Scientist: The target is ThiS, a thiamine biosynthesis protein from a Gammaproteobacteria bacterium, and the site spans strands, loops and a helix. The binder is an antibody Fv.

Target sequence: MTIYYYSFIDMNIFINQEKKFVEENTNLNLLLKKLRIEDKYLAIEVNLEIIPKSKYSQYIIKENDKIEIIRAVGGG

Starting design: VH: EVQLVESGGGLVQPGGSLRLSCAASGFTISSNIIHWVRQAPGKGLEWVARIEPSIGRTRYADSVKGRFTISADTSKNTAYLQMNSLRAEDTAVYYCAKELSPFTSSGLDVWGQGTLVTVSS VL: DIQMTQSPSSLSASVGDRVTITCRASQDIVHVVGNALAWYQQKPGKAPKLLIYWADKLESGVPSRFSGSGSGTDFTLTISSLQPEDFATYYCQQTLQKYRTFGQGTKVEIK

Predicted complex (target, then binder):
């Protein structure tokens, strides 16, 4: 069980090259929720590594992580 | 009704001690974050301390570190501010307040009425 | 620490006037949820009252003449039509959990 007292300390990360604050102990699933983004039709790259959707709840974001949220272009 | 009620203020000499209480009703302090904020006469608001009662984590302003201790008794639904080594500049109305949301700090939505602490010879 | 600077320190305005108060943070206070800024109203002898959170969200029970705007480091509280009960001091606060700083306050006087 994760100790939650660090979840109330904000840290800096980069999302699509923009610097933002987020609470410590935030995983990628929770990040998408805080951003109000559905996890369909997108890919997430953290520090130049693609993180599979099955690992979103397990990846705990670290200070200064460089996160790229890449939305797939839908076909017509 | 969600309420916070401070008590324990009064007149104290420099170097003295005083304990403030913040009694909560209408919500459980263990599910929130409790803050103390003070206001010297004619001055602005100054954040003093906070506690997350569920895990006991605390934070303090530099001006009070080592002299003040914030604590909570979840069985009494009450937070406390123990003030030691009091100085004239600690004279203020002391408010307790709660976070709007315990998971993402957005602001202090419920405040008590305040209790006056006067540090004077 | 993130310093919060309000402007003006005081102002006088008539009932019905549009009033703006600015707040500048010494660094960006952009959170993934939104801009981490709150506005409070304090009347003499009373505790502060939350008006605005996340820079532009109106707290329950607050009249719609109050609004917040801005992003990054520059924020504004607007009272669209000043009422006699709006005589008060207004404070901004950055609400990041690591840093909790209030602006110095803006006193609004009605003439």
């Amino acid at each position: 069980m994760t100790i939650y007292y660090y979840s109330f300390i904000d840290m800096n990360i980069f999302i699509n090259q923009e610097k933002k604050f987020v609470e410590e102990n935030t995983n990628l699933n929770l990040l998408l929720k805080k951003l109000r983004i559905e996890d369909k039709y997108l890919a997430i790259e953290v520090n130049l590594e693609i993180i599979p959707k099955s690992k979103y709840s397990q990846y705990i974001i670290k200070e200064n992580d460089k996160i790229e949220i890449i939305r797939a272009v839908g076909g017509g | 009704e969600v309420q916070l009620v401070e008590s324990g203020g009064g007149l104290v000499q420099p170097g003295g001690s005083l304990r403030l209480s913040c009694a909560a009703s209408g919500f459980t302090i263990s599910s929130n974050i409790i803050h103390w904020v003070r206001q010297a006469p004619g001055k602005g608001l100054e954040w003093v301390a906070r506690i997350e009662p569920s895990i006991g984590r605390t934070r303090y302003a530099d001006s009070v570190k080592g002299r003040f201790t914030i604590s909570a008794d979840t069985s009494k639904n009450t937070a406390y501010l123990q003030m030691n080594s009091l100085r004239a500049e600690d004279t203020a109305v002391y408010y307790c307040a709660k976070e709007l949301s315990p998971f993402t700090s957005s602001g202090l939505d419920v405040w008590g009425q305040g209790t006056l602490v006067t540090v004077s010879s | 620490d993130i310093q919060m600077t309000q402007s003006p320190s005081s102002l006088s305005a008539s009932v019905g006037d549009r009033v703006t108060i600015t707040c500048r943070a010494s660094q960006d206070i952009v959170h993934v949820v939104g801009n981490a800024l709150a506005w409070y109203q304090q009347k003499p002898g009373k505790a502060p009252k939350l008006l605005i959170y996340w820079a532009d969200k109106l707290e329950s029970g607050v009249p719609s003449r109050f609004s917040g705007s801005g992003s990054g480091t520059d924020f504004t509280l607007t009272i669209s039509s000043l009422q006699p009960e709006d005589f008060a001091t207004y404070y901004c606060q950055q609400t990041l959990q690591k840093y909790r700083t209030f602006g110095q306050g803006t006193k609004v006087e009605i003439k």

Colleague: All structures and binding outcomes here are computational estimates, and none has been measured. Binder residues carry H: or L: for the heavy or light chain, numbered sequentially along each; unprefixed residues are the target's.

Scientist: With the starting design as the template, is H:I55V likely to strengthen binding?

Colleague: No, it's probably neutral. Neither side chain at this CDR-H2 position keeps contact with the target, so trimming a carbon seems to cost nothing. The template stays.

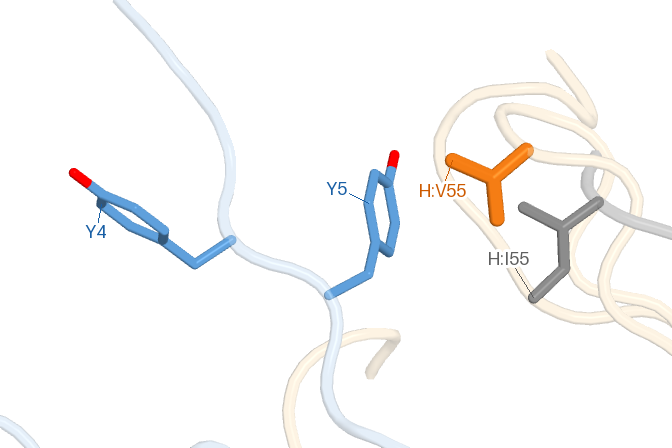
H:I55V near Y4 and Y5, with the old side chain gray, the new one orange and target residues blue. Throughout, dashed lines are the polar contacts of just the one model drawn; the text counts only contacts that most of the models share.

Scientist: Is H:F103M+L:L96A+L:Q97E a gain or a loss?

Colleague: A large predicted loss, with no reliable bound arrangement. In the template, L:L96 rests against D10 and F21, L:Q97 touches F8 and hydrogen-bonds through its backbone to D10, and H:F103 grazes F8 and E23. Alanine may remove packing and glutamate may repel D10, but their effects can't be separated.

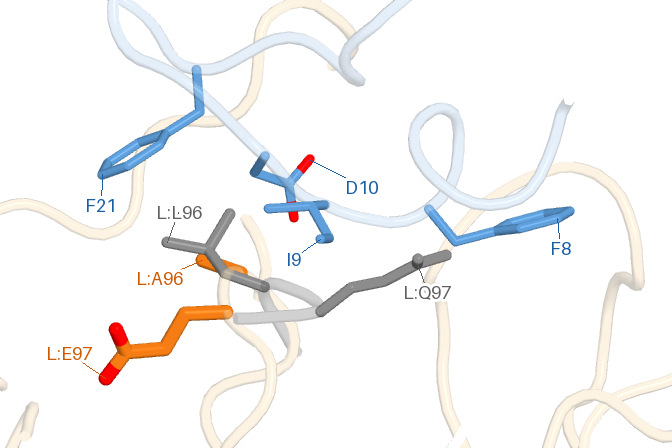
L:Q97E and L:L96A overlaid on the template's pose, with F8, I9, D10 and F21.

Scientist: What's H:T104V likely to do to binding?

Colleague: Likely diminish it. This CDR-H3 threonine hydrogen-bonds to E23. Valine is similar in size but lacks the hydroxyl, and only brushes F8 and E23. The lost bond probably outweighs a new contact between H:R59 and I9.

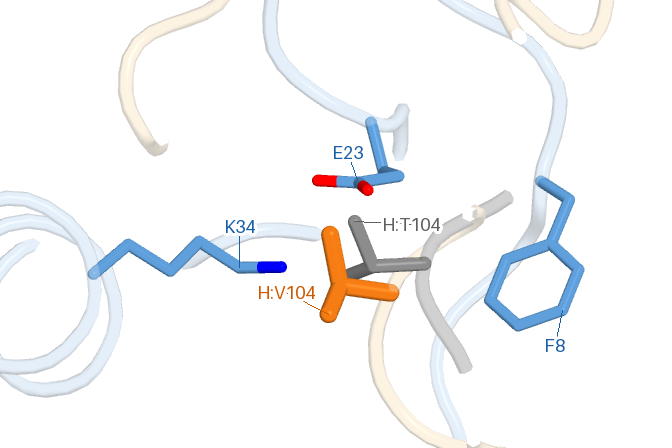
H:T104V with F8, E23 and K34.

Scientist: With H:I33F+L:V30I+L:L96W, would binding suffer?

Colleague: Yes, severely, the predictions say. In the template, H:I33 meets F8, L:V30 lies against K20 and pairs backbones with F21, and L:L96 covers D10 and F21. The mutant can't be placed confidently. Every substitution adds bulk, so crowding is plausible, though I can't say where.

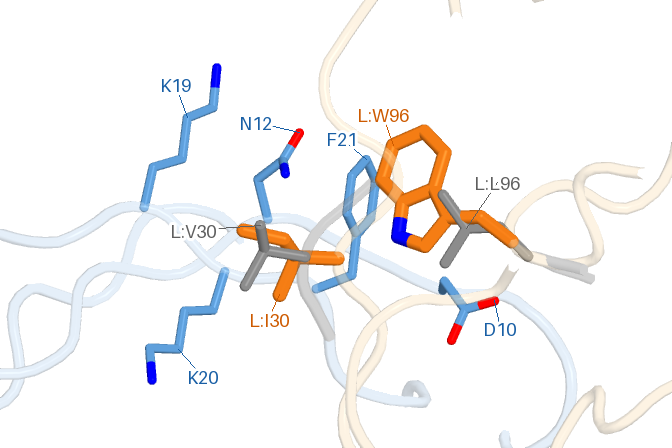
L:L96W and L:V30I overlaid on the template's pose, with D10, K20 and F21.

Scientist: Could H:I33L+H:E99L+L:Q97N cost the binder some grip?

Colleague: No, the predicted grip tightens, and this mutant becomes the template. In CDR-L3, the shorter amide of L:N97 adds a hydrogen bond to the F8 backbone, while the position keeps its F8 and D10 contacts. H:L33 still meets F8, H:L99 makes no lasting contact, and L:V30 slips off K20. The new bond may help, but credit belongs to the set.

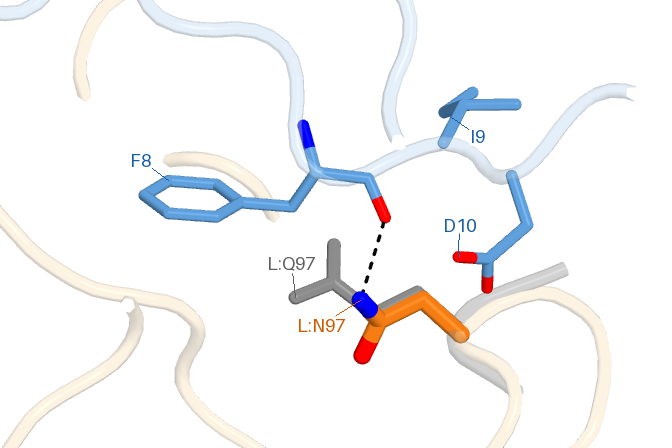
L:Q97N with F8, I9 and D10.

Scientist: Would the L:H31Y+L:V33I+L:N97G mutant lose grip?

Colleague: Yes, its modelled grip loosens sharply, and no convincing complex forms. In the template's CDR-L1, L:H31 lies against F21 and V22 and hydrogen-bonds to E23, while L:V33 touches K34. Tyrosine may not fit the histidine's place, and glycine removes the amide that bonds to F8.

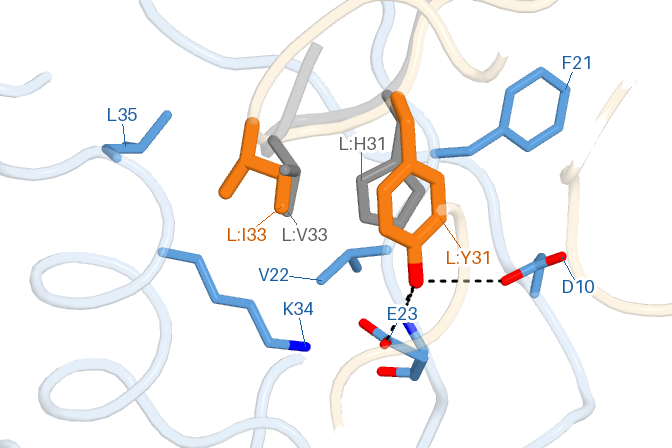
L:H31Y and L:V33I with F21, V22, E23 and K34.

Scientist: Is H:R50L+L:V32A likely to strengthen binding?

Colleague: No, it probably weakens it greatly. L:V32 nestles between strand residues K20 and V22 and the target's helix residues L31, K34 and L35. Alanine keeps the backbone bond to F21 but packs only against V22, though L:V30 regains K20. Underfilling that largely hydrophobic patch is a likely cause, but H:R50L also removes a charge and a faint I9 contact.

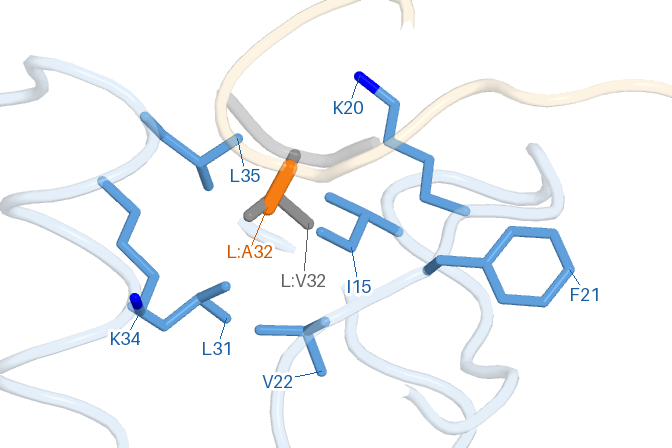
L:V32A with target residues K20, V22, L31, K34 and L35.

Scientist: In your view, is H:I29L a gain or a loss?

Colleague: Seemingly neither; it's a predicted wash. Neither isomer engages the target from this CDR-H1 position, and the template is unchanged.

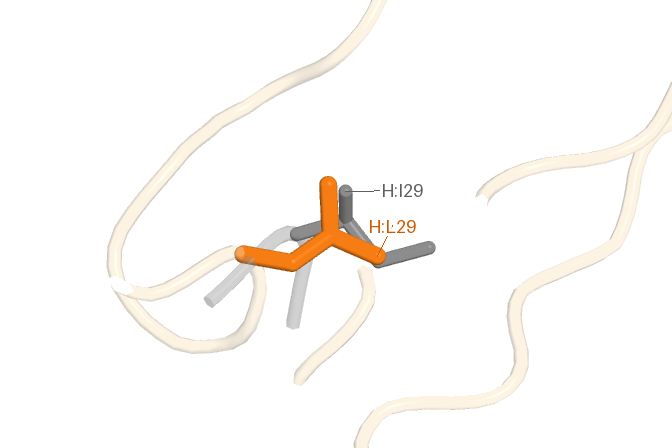
H:I29L, with no target residue close enough to draw.

Scientist: What's H:S31G+L:V30S likely to do?

Colleague: Likely diminish binding a great deal, leaving its geometry uncertain. H:S31 only skims F8, while L:V30 pairs backbones with F21. Serine could make that bond too, but valine favors an extended backbone and may hold the loop in shape. Glycine could also loosen CDR-H1.

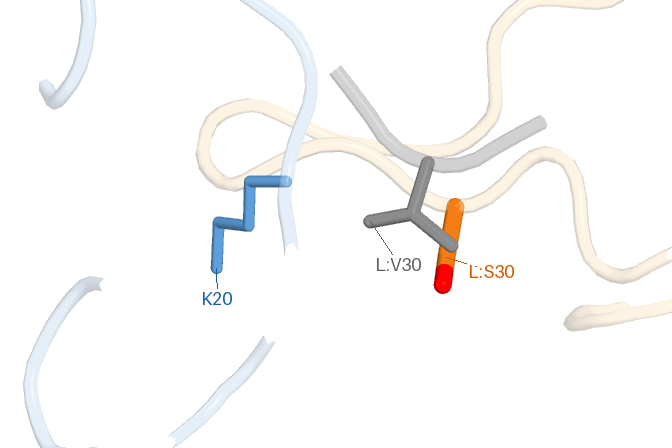
L:V30S overlaid on the template's pose, with K20.

Scientist: If L:E59Q were made, would binding suffer?

Colleague: No, predicted binding improves, and this becomes the template. The substitution removes a negative charge in CDR-L2, but neither residue has a stable target contact. Elsewhere, L:V30 settles against K20 again. The contacts don't clearly explain the gain.

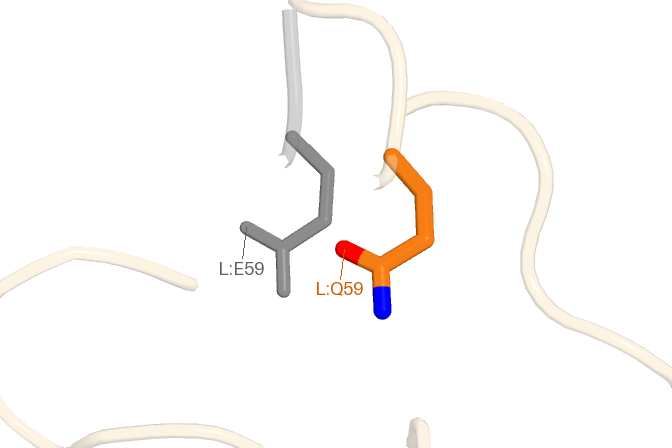
L:E59Q, with no target residue close enough to draw.

Scientist: Could L:W54V+L:L96Q cost some grip?

Colleague: Yes, the computed grip loosens greatly, with no dependable placement. Glutamine puts a polar amide where leucine lies against D10 and F21, which may suit the aromatic ring poorly. L:W54 has no steady hold on the target, but its bulk could support neighboring loops.

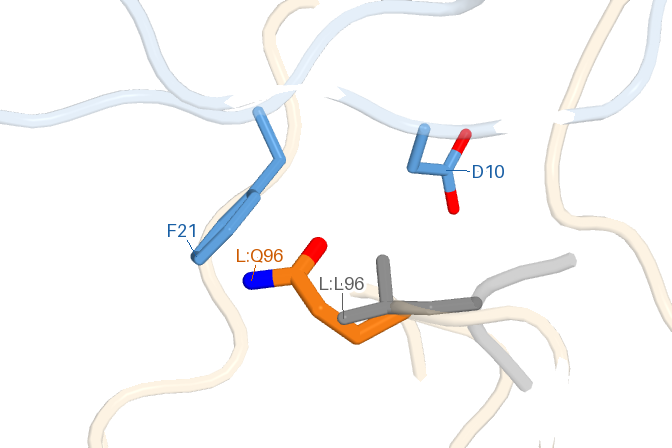
L:L96Q with D10 and F21.

Scientist: Would the H:S101D mutant lose grip?

Colleague: Yes, its grip is expected to loosen. Neither residue at this CDR-H3 position keeps a target contact. Elsewhere, H:R57 gains a hydrogen bond to S7 and L:N97 leans on D10, so the contacts leave the loss unexplained.

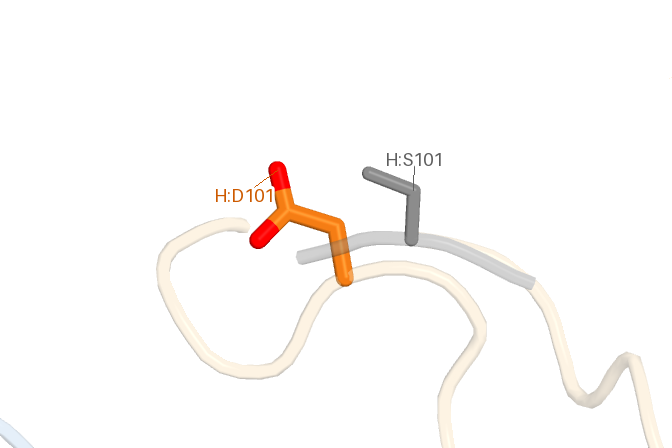
H:S101D, with no target residue close enough to draw.

Scientist: Is H:P102I+L:N97G likely to strengthen binding?

Colleague: No, it probably weakens it drastically, and the mutant finds no trustworthy fit. Glycine deletes the side chain that bonds to the F8 backbone. H:P102 has no regular contact in the template, but its ring may restrain CDR-H3, so both loops could become floppier.

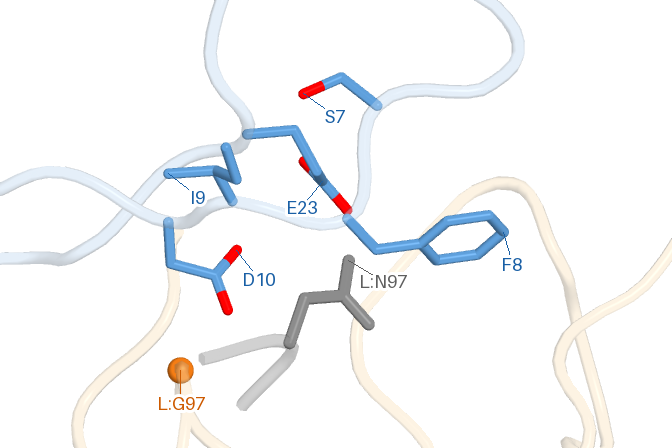
L:N97G with S7, F8, I9 and D10.

Scientist: Would you call H:R50E+H:P102F+L:L96M a gain or a loss?

Colleague: A heavy predicted loss, without a credible bound structure. The substitutions reverse a charge that grazes S7 and I9, replace the proline with an aromatic residue, and put a more flexible chain against D10 and F21. Any of them could be responsible.

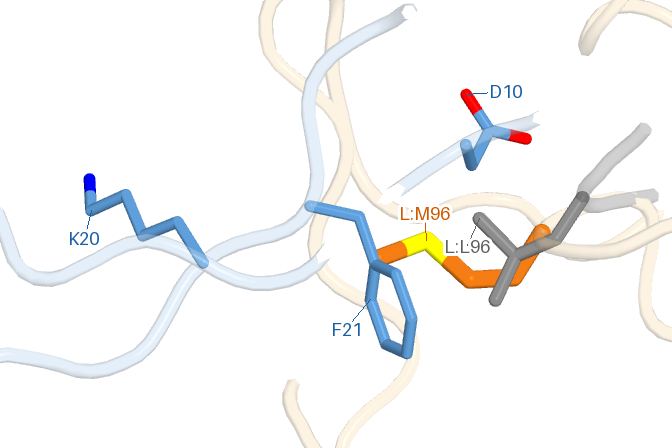
L:L96M overlaid on the template's pose, with D10, K20 and F21.

Scientist: What's H:F103R+L:N97S+L:K98R likely to do?

Colleague: Likely diminish binding sharply. H:F103 touches M1, whereas arginine there lies against Y6. L:S97 trades the F8 backbone bond for I9 packing and additional hydrogen bonding to D10. L:R98 loses lysine's faint D10 contact, and L:V30 leaves K20. The extra bonding apparently can't offset the other changes.

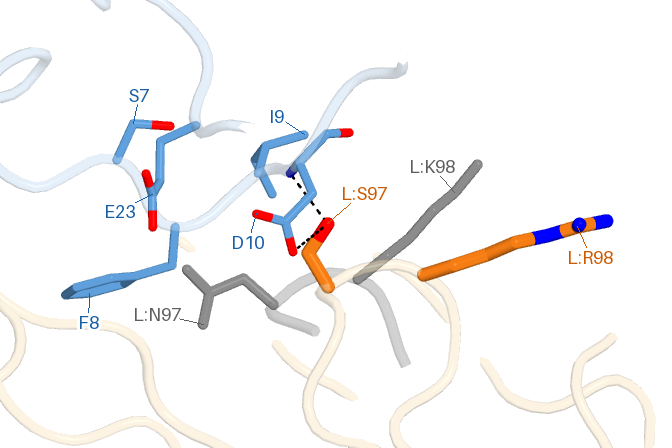
L:N97S and L:K98R with F8, I9 and D10.

Scientist: With H:S101D+H:G107P, would binding suffer?

Colleague: No, predicted binding improves, making this the template. Neither position holds the target directly, before or after. Elsewhere, the H:S30 backbone bonds to Y6, and H:R50 lies against F8 and bonds to its backbone. Meanwhile, L:H31 and L:L96 lose D10 contacts, and L:N97 loses its F8 backbone bond. Since H:S101D alone fares worse, proline seems to make the difference, perhaps by reshaping CDR-H3, though it may need the aspartate.

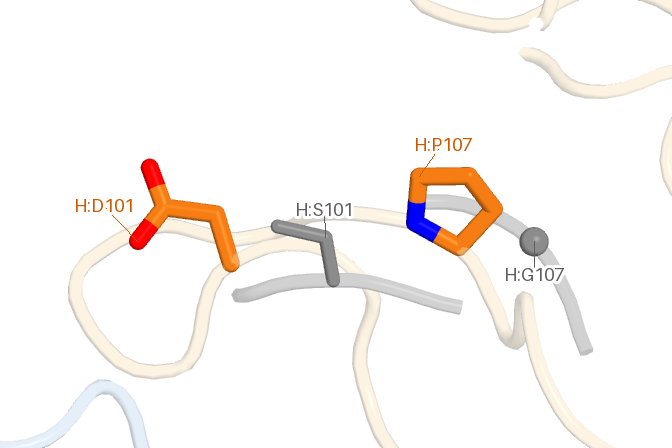
H:S101D+H:G107P, with no target residue close enough to draw.

Scientist: Which design is best overall?

Colleague: The one carrying H:I33L+H:E99L+H:S101D+H:G107P+L:E59Q+L:Q97N. It is predicted to bind far better than the start, with a confidently modelled interface.

Final design: VH: EVQLVESGGGLVQPGGSLRLSCAASGFTISSNLIHWVRQAPGKGLEWVARIEPSIGRTRYADSVKGRFTISADTSKNTAYLQMNSLRAEDTAVYYCAKLLDPFTSSPLDVWGQGTLVTVSS VL: DIQMTQSPSSLSASVGDRVTITCRASQDIVHVVGNALAWYQQKPGKAPKLLIYWADKLQSGVPSRFSGSGSGTDFTLTISSLQPEDFATYYCQQTLNKYRTFGQGTKVEIK

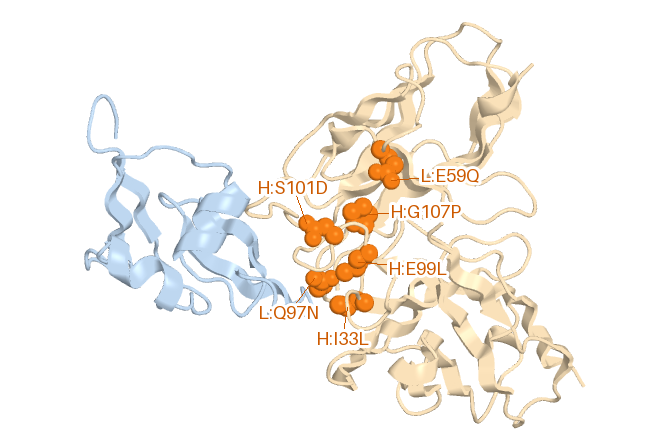
The final complex, with the target pale blue, the binder pale orange and side chains that differ from the start as orange spheres.

Scientist: So what does this target want from a binder?

Colleague: The predictions favor a CDR-L1 that pairs backbones with F21 through L:V30 and L:V32, the latter filling the hydrophobic patch between strand and helix. They favor hydrogen-bond donors for E23, namely L:H31, H:T104 and H:S105, and a medium-sized hydrophobic residue, L:L96, against F21.

Along Y6 to D10, the best model places a short amide, L:N97, beside S7 and F8, surrounds F8 with side chains including H:L33 and H:R50, and sets aromatic H:F103 against I3 and Y6. Positions without direct contact also count, as with L:Q59 and the H:D101 and H:P107 pair.

The predictions argue against removing the H:T104 hydroxyl. Less certainly, because these substitutions come in combinations, they also disfavor shrinking L:V32 or replacing L:V30, L:L96 or L:N97.